# Side-chain replacements in a minibinder against a FAS1-like dehydratase domain

The starting design is a 63-residue minibinder with both strand and helix, and modelling cannot place it reliably on its target, a FAS1-like dehydratase domain-containing protein from Chloroflexota.

Starting design: MLFKLIAVSPKSDKAALEVFIYLAYKIIEEGGLKPVDVRVRVSDDGKRVIIELDLKPKDEEEE

Target: MNNSLTQDQPGKIYGPYDVSVSKSQSDEYCRIFGISPRRSLPPLIYVAFALTKLINELGIISKDFETIHGGQEVKWHKPVTPGEKITAKCKLKSNIERKKIRFASITVEYISGNDTIGKSTTVIIIKQG

Predicted starting complex, target first:
């Protein structure tokens, strides 16, 4: 298995990624999860959007292995308005392989302007199938 | 060709499940994939929900 995660060490930075969520994307999200539409964006939409960009860059969705979402922590500090430009800065926190199973933990800092507006930590587990 | 995307999440952790579901939705949509099987179960110790998605490219014949 060759992807950038297999060679990366803790402290590696990914992105930053620009994430902007429109009102219509937010409405779709709310419809899917049965959430009343709101003026501010649901914060988890940014977490999912950032992870999509990261996973695509890492190339870790593959026929050669199983990709597991194994944990999610989110701390959100400030509401976000639809269309607001958010920068997602991702950092590899841990990356351990045991018996062909890789356990990686990635933190994401969400930035609007000069403010950190949230943080997330995602556990990704990759099993060679 | 079969792609597997799996969530393992504490049973009460709605945030983790929400993130996984929407992440899966985006991967399927942007990747030109289709779900061909969805399995949901509870772990042996009863504490975690396991969601398994089997995915294939839309332009391949189904198995």
């Amino acid at each position: 298995m060759n992807n950038s995660l297999t060679q990366d060490q803790p402290g590696k930075i990914y992105g930053p990624y620009d994430v902007s969520v429109s009102k219509s994307q937010s409405d779709e999200y709310c419809r899917i999860f049965g959430i009343s539409p709101r003026r501010s964006l649901p914060p988890l939409i940014y977490v999912a959007f950032a992870l999509t960009k990261l996973i695509n860059e890492l190339g870790i969705i593959s026929k050669d292995f199983e990709t597991i979402h194994g944990g999610q922590e989110v701390k959100w500090h400030k509401p976000v308005t639809p269309g607001e430009k958010i920068t997602a800065k991702c950092k590899l926190k841990s990356n351990i392989e045991r018996k062909k199973i890789r356990f990686a933990s990635i933190t994401v800092e969400y930035i609007s302007g000069n403010d950190t507006i949230g943080k997330s930590t995602t556990v990704i587990i990759i099993k060679q199938g | 060709m079969l792609f597997k995307l799996i969530a393992v999440s504490p049973k009460s952790d709605k945030a983790a499940l929400e993130v996984f579901i929407y992440l899966a939705y985006k991967i399927i949509e942007e990747g030109g994939l289709k779900p061909v099987d969805v399995r949901v179960r509870v772990s042996d110790d009863g504490k975690r929900v396991i969601i398994e998605l089997d995915l294939k490219p839309k332009d391949e014949e189904e198995e």

Every structure and outcome here is computed, and none comes from measurement. Each mutant is made from the best design so far, the incumbent, and compared with it. Residues belong to the binder unless marked as the target's.

## The first strand and the helix

The first mutant combines I6K, in the first strand, with Y22I, in the first helix. Neither old residue has dependable contacts to describe. The pair is predicted to strengthen binding and becomes the incumbent.

K6 forms a salt bridge with target E66 and lies against target I68, while its backbone hydrogen-bonds to target T67 and H69, as neighbouring strands do in a sheet. I22 meets a hydrophobic patch of target Y29, F33, I45, A48 and F49. Both fits make chemical sense, but their contributions cannot be separated.

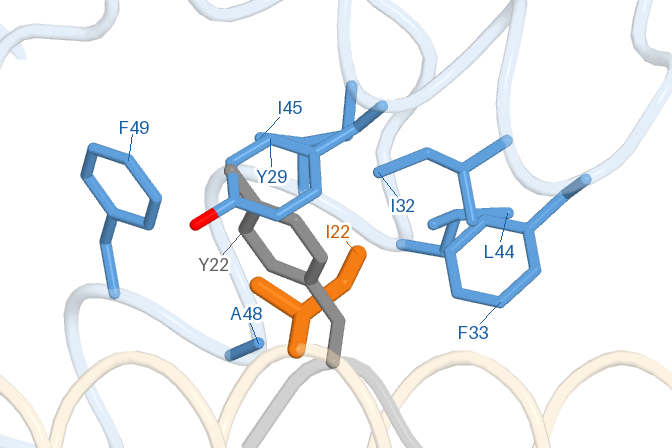
Y22I near target Y29, F33 and F49, with the old side chain gray, the new one orange and target residues blue. Dashes in these pictures mark polar contacts in a single prediction; the discussion ignores those that don't recur across predictions.

Next, F3I replaces a strand phenylalanine resting on target I61, S62 and K63. Predicted binding strengthens, and the replacement is kept. I3 retains target S62 and K63, Y25 gains target I32, and E52 no longer sits near the like charge of target E66. The smaller side chain may let the binder settle more comfortably beside this target loop.

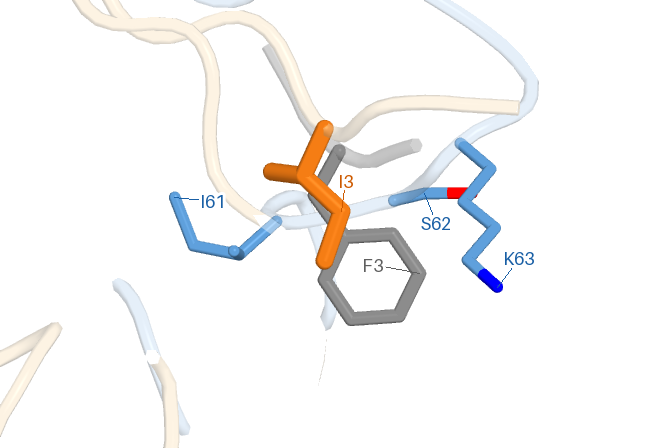
F3I beside target I61, S62 and K63.

V8T and F20Y each introduce a hydroxyl. V8 touches target I68 and shares a backbone hydrogen bond with target H69, which F20 also contacts. This mutant is predicted to weaken binding greatly and has no reliable placement. Burying hydroxyls without partners could be costly, though either replacement might be responsible.

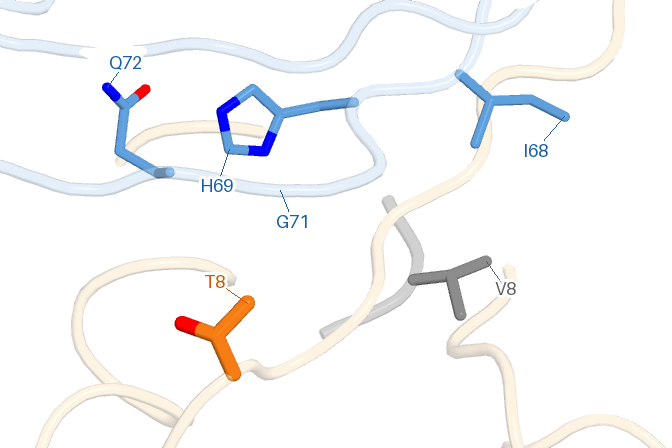
V8T, overlaid on the earlier design's pose, near target I68, H69 and Q72.

In the helix, A16I enlarges a residue that grazes target H69 and Q72, and E18L removes a charge lying against target F33 and L44. Modelled binding falls sharply, leaving no trustworthy complex. Crowding at position 16 and the loss of a useful polar group at 18 are both plausible causes.

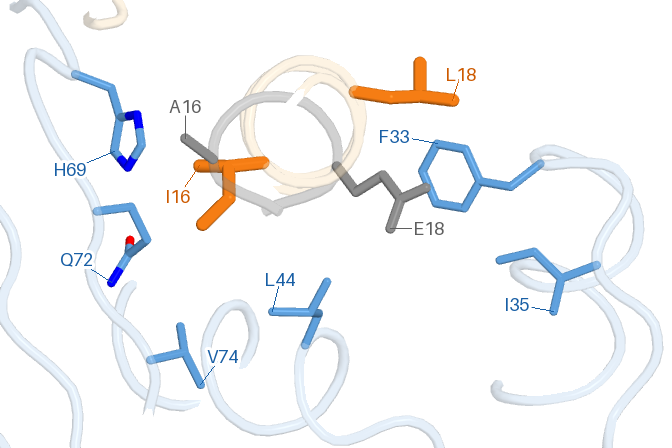
E18L and A16I, overlaid on the earlier design's pose, with target F33, L44, H69 and Q72.

## The third strand and the early helix

V49L lengthens a third-strand residue that has no consistent contact with the target. It is predicted to weaken binding severely, and the binder's position becomes uncertain. Interface contacts do not explain this; leucine may disturb the binder's own fold.

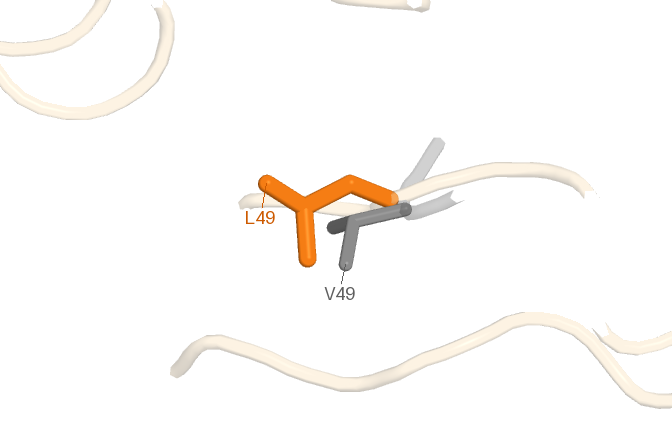
V49L, with no target residue near enough to draw.

A16L changes only the alanine that brushes target H69 and Q72. The prediction is much weaker binding, with no settled arrangement. Because this replacement stands alone, it suggests that position 16 has little room, which also fits the mutant containing A16I. A light contact need not mean a cavity waiting to be filled.

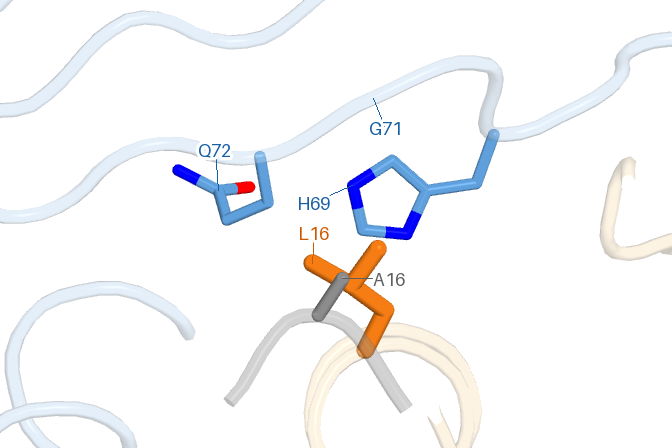
A16L beside target H69, G71 and Q72.

## The strand beside target E66

K4N and K6M neutralize two lysines whose backbones pair with the target's strand. K4 leans on target E66, and K6 forms the salt bridge to it. Together they are predicted to weaken binding greatly, and no dependable pose remains. Losing positive charge beside the glutamate is a likely reason.

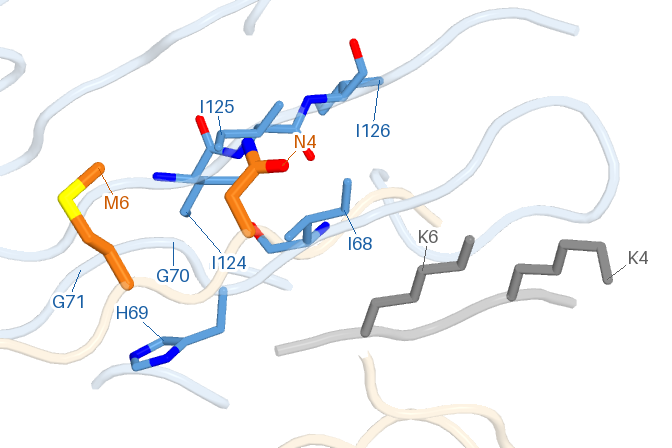
K6M and K4N, overlaid on the earlier design's pose, with target I68, H69 and I124.

K6D reverses the charge of the lysine that contacts target E66 and I68. Predicted binding drops steeply, and the binder cannot be placed with confidence. Aspartate would repel target E66 and is also a poor strand former, so it may undermine both the charge pairing and the backbone pairing.

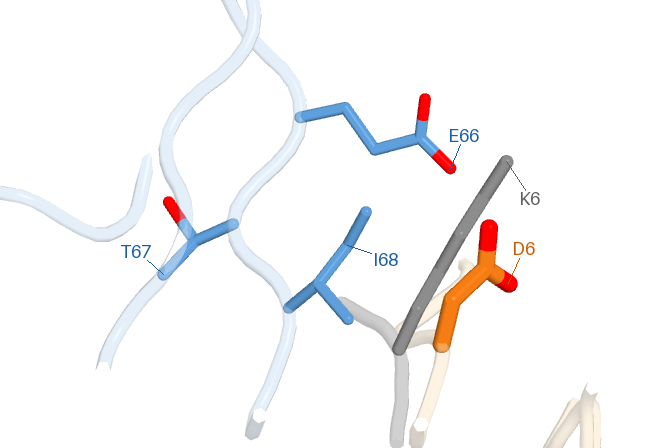
K6D facing target E66, T67 and I68.

## The helix face and its neighbours

I22G removes the side chain that meets target Y29, F33, I45, A48 and F49. It is predicted to weaken binding. G22 only skims target A48, and I3 loses target S62, although Y25 gains a hydrogen bond to target E28. Glycine probably leaves the hydrophobic patch poorly covered and may loosen the helix.

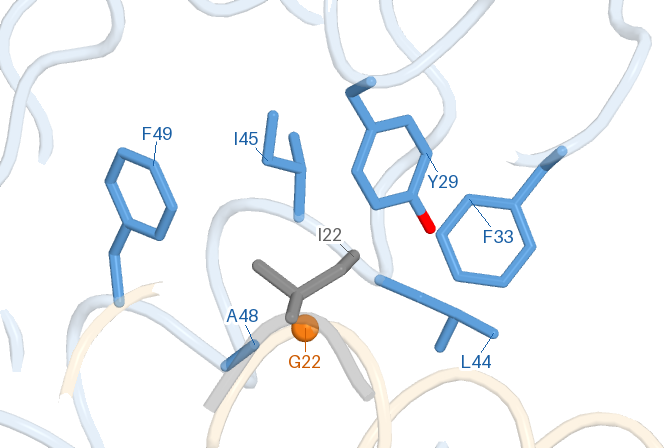
I22G among target Y29, F33, I45, A48 and F49.

Another mutant carries I21L, I22Q, K26L and K56I. Beforehand, I21 touches target F33, I22 covers the hydrophobic patch, K26 lies against target F49 and T52, and K56 has no lasting target contact. Binding is predicted to weaken.

L21 and L26 keep their predecessors' partners, and I56 gains none. Q22 retains only target Y29 and A48. E18 gains a hydrogen bond to target Y29, while Y25 loses contact with that tyrosine. Polar glutamine on a nonpolar surface is a reasonable suspect, though it is not tested alone.

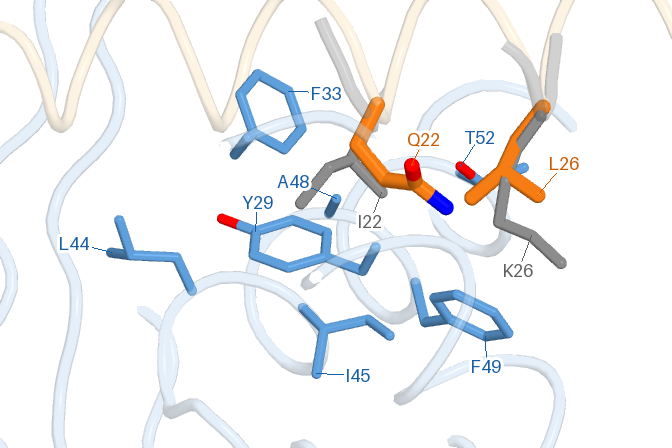
I22Q and K26L with target Y29, A48, F49 and T52.

F20Y now comes with E30K. F20 rests against target H69, and E30 lightly contacts target T52 and N56. A large loss of binding is predicted, with no credible docked structure. Both mutants containing F20Y fare this way, hinting that its hydroxyl is unwelcome, but each includes another replacement.

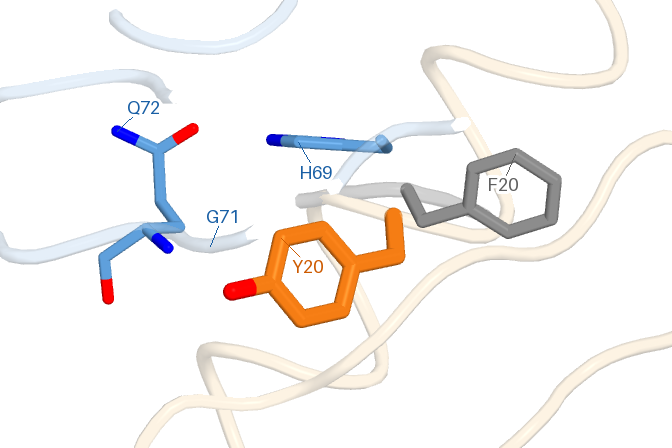
F20Y near target H69, G71 and Q72.

K6W, V8Y, F20T and I22V alter strand and helix together. The old residues supply the salt bridge to target E66, contacts with target I68 and H69, and cover for the hydrophobic patch. The combination is predicted to weaken binding drastically, and its placement is unresolved. Lost charge, added bulk on the strand and smaller helix side chains could all contribute.

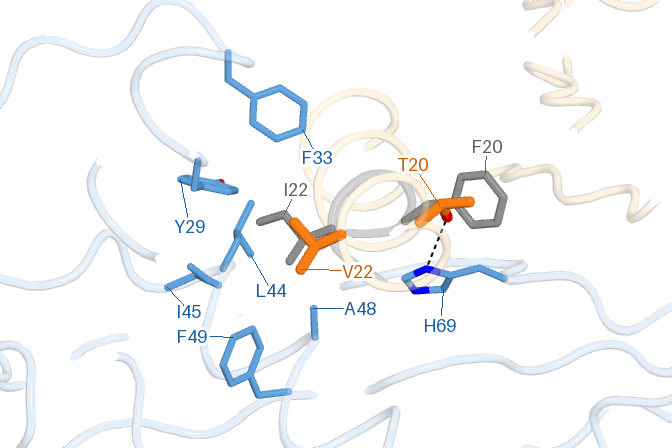
I22V and F20T with target Y29, F33, F49 and H69.

K6R changes the partner of target E66, while V19I enlarges a helix residue set against target L44, V47, A48 and Q72. This mutant is predicted to strengthen binding and takes over as incumbent.

Both new residues keep the same partners, salt bridge included, although A15 loses target L44 and Y25 loses target I32. Arginine's broader charged group or isoleucine's extra carbon may improve an existing fit; the contacts do not reveal which.

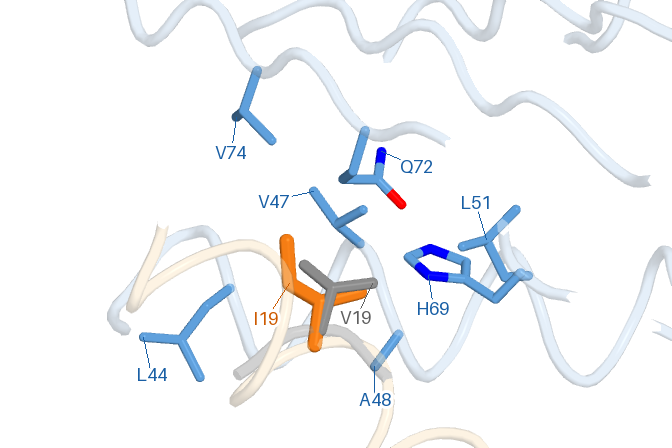
V19I against target L44, V47, A48 and Q72.

## The N-terminus and the middle of the helix

M1G trims the residue touching target K63, and I22Y swaps the isoleucine on the hydrophobic patch for the original tyrosine. Predicted binding is essentially unchanged, so the incumbent stays.

G1 scarcely reaches target K63. Y22 covers most of the patch, adds target I32 and hydrogen-bonds to target E28. A15 and E18 gain contacts, while I3, I19 and K26 lose some, perhaps cancelling the gains. Tyrosine appears acceptable here, which suggests that the first mutant's improvement may owe more to I6K.

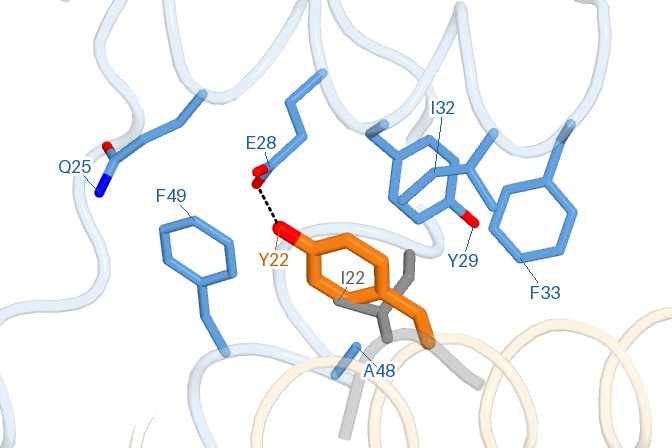
I22Y among target E28, Y29, I32, F33 and F49.

I3N puts an amide in place of the isoleucine lying along target S62 and K63. Much weaker binding is predicted, and the binder loses its defined position. Since phenylalanine and isoleucine both support a pose, this site seems to need a hydrophobic residue suited to a strand.

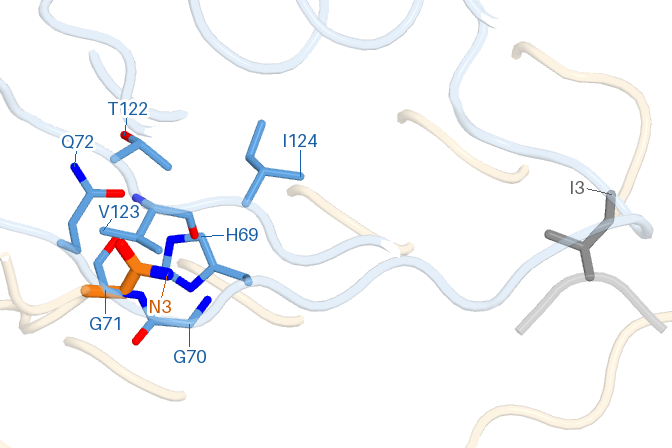
I3N, overlaid on the earlier design's pose, with target H69, Q72 and I124.

I21L, I22Y, L23M and K26N all fall in the helix. I21 contacts target F33 and I22 the hydrophobic patch; L23 meets target L51, T52 and I55, and K26 meets target F49 and T52. The set is predicted to strengthen binding, and all four replacements are carried forward.

L21 and N26 keep the old partners, M23 retains only target L51, and Y22 spans the whole patch plus target I32. A15 regains target L44, and E18 now touches and hydrogen-bonds to target Y29. The helix may seat better as a whole, but no single replacement can be credited.

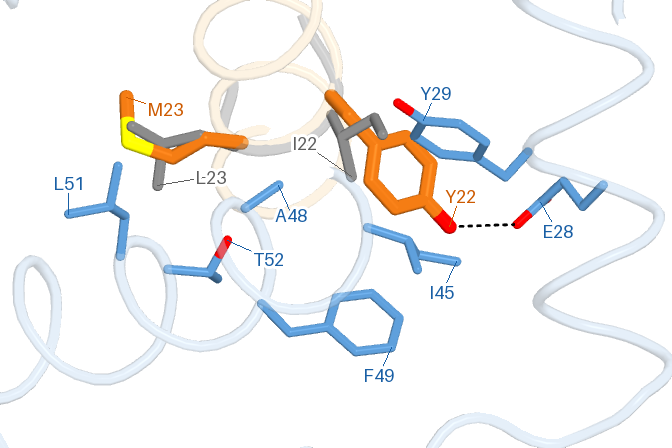
I22Y and L23M with target Y29, A48, F49 and L51.

## Around target L44 and the paired strands

The next mutant combines L5V, I19V, L21A and E62N. L5 touches target T67, I19 sits against target L44, V47, A48 and Q72, L21 meets target F33, and E62 has no regular partner on the target. The prediction is weaker binding.

V5 only grazes target I61 and T67, V19 and A21 keep their partners, and N62 stays uninvolved. Y22 loses target I32. Shrinking several hydrophobic side chains probably loosens the fit, even where the same neighbours remain.

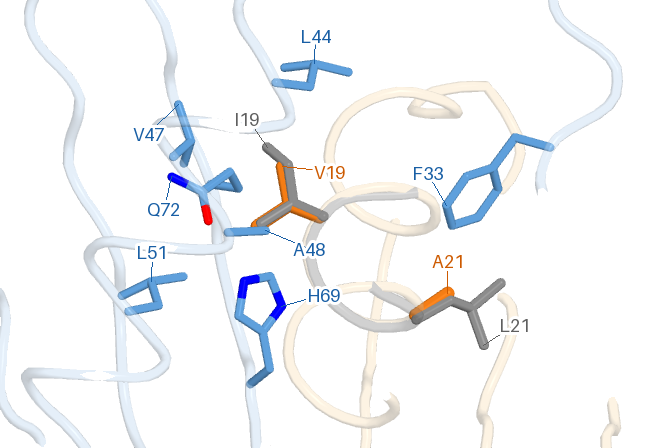
I19V and L21A near target F33, L44, V47 and A48.

L5I, A15P, E18D and E62K arrive together. L5 contacts target T67 and A15 target L44; E18 lies against target Y29, F33 and L44, hydrogen-bonding to the tyrosine, while E62 lacks a stable contact. This mutant is predicted to weaken binding greatly.

I5 shifts to target I61, P15 keeps target L44, K62 finds no steady partner, and Y22 loses target I32. D18 makes only faint contacts and lacks the hydrogen bond. Aspartate's shorter reach may matter, as may proline's constraint on the helix backbone.

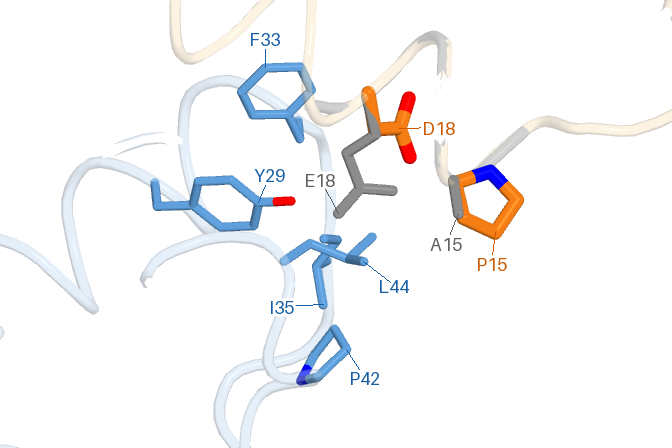
E18D and A15P with target Y29, F33 and L44.

K4R accompanies F20V. K4 touches target E66 and bonds through its backbone to target T67, while F20 leans on target H69. Computed binding weakens sharply, with no convincing pose. Arginine preserves the charge, so suspicion falls more readily on losing the aromatic ring, but neither replacement is isolated.

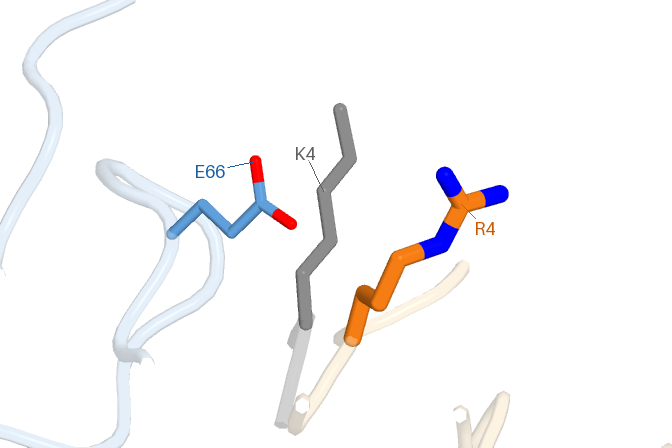
K4R beside target E66.

## What the target wants from a binder

The best design overall carries F3I, I6R, V19I, I21L, L23M and K26N, with position 22 back at tyrosine. It is predicted to bind far more strongly than the start, through a confidently modelled interface.

Final design: MLIKLRAVSPKSDKAALEIFLYMAYNIIEEGGLKPVDVRVRVSDDGKRVIIELDLKPKDEEEE

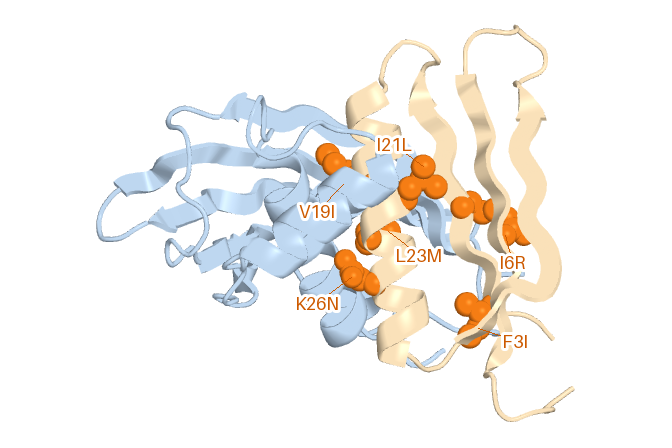
The final complex, with the target pale blue, the binder pale orange and side chains that differ from the start as orange spheres.

The predictions favor a strand that pairs with target T67 and H69 through the backbones of K4, R6 and V8. Position 6 does best with a positive side chain for target E66, and position 3 with a hydrophobic one, preferably isoleucine, against the target's I61 to K63 loop.

On the helix, they favor an aliphatic residue at 19 against target L44, V47 and A48, and a substantial, largely nonpolar one at 22, isoleucine or tyrosine, against target Y29, F33 and F49. The best design also keeps a small A16, an E18 long enough to hydrogen-bond to target Y29, and F20 against target H69, although positions 18 and 20 are only ever changed alongside others. Further along, L21 meets target F33, M23 target L51, Y25 target E28 and I32, N26 target F49 and T52, and I27 target I55 and I61.

The clearest things to avoid, each predicted to weaken binding on its own, are aspartate at 6, asparagine at 3, leucine at 16 and glycine at 22. The same holds for leucine at binder position 49, a reminder that a residue without target contacts is not necessarily free to change.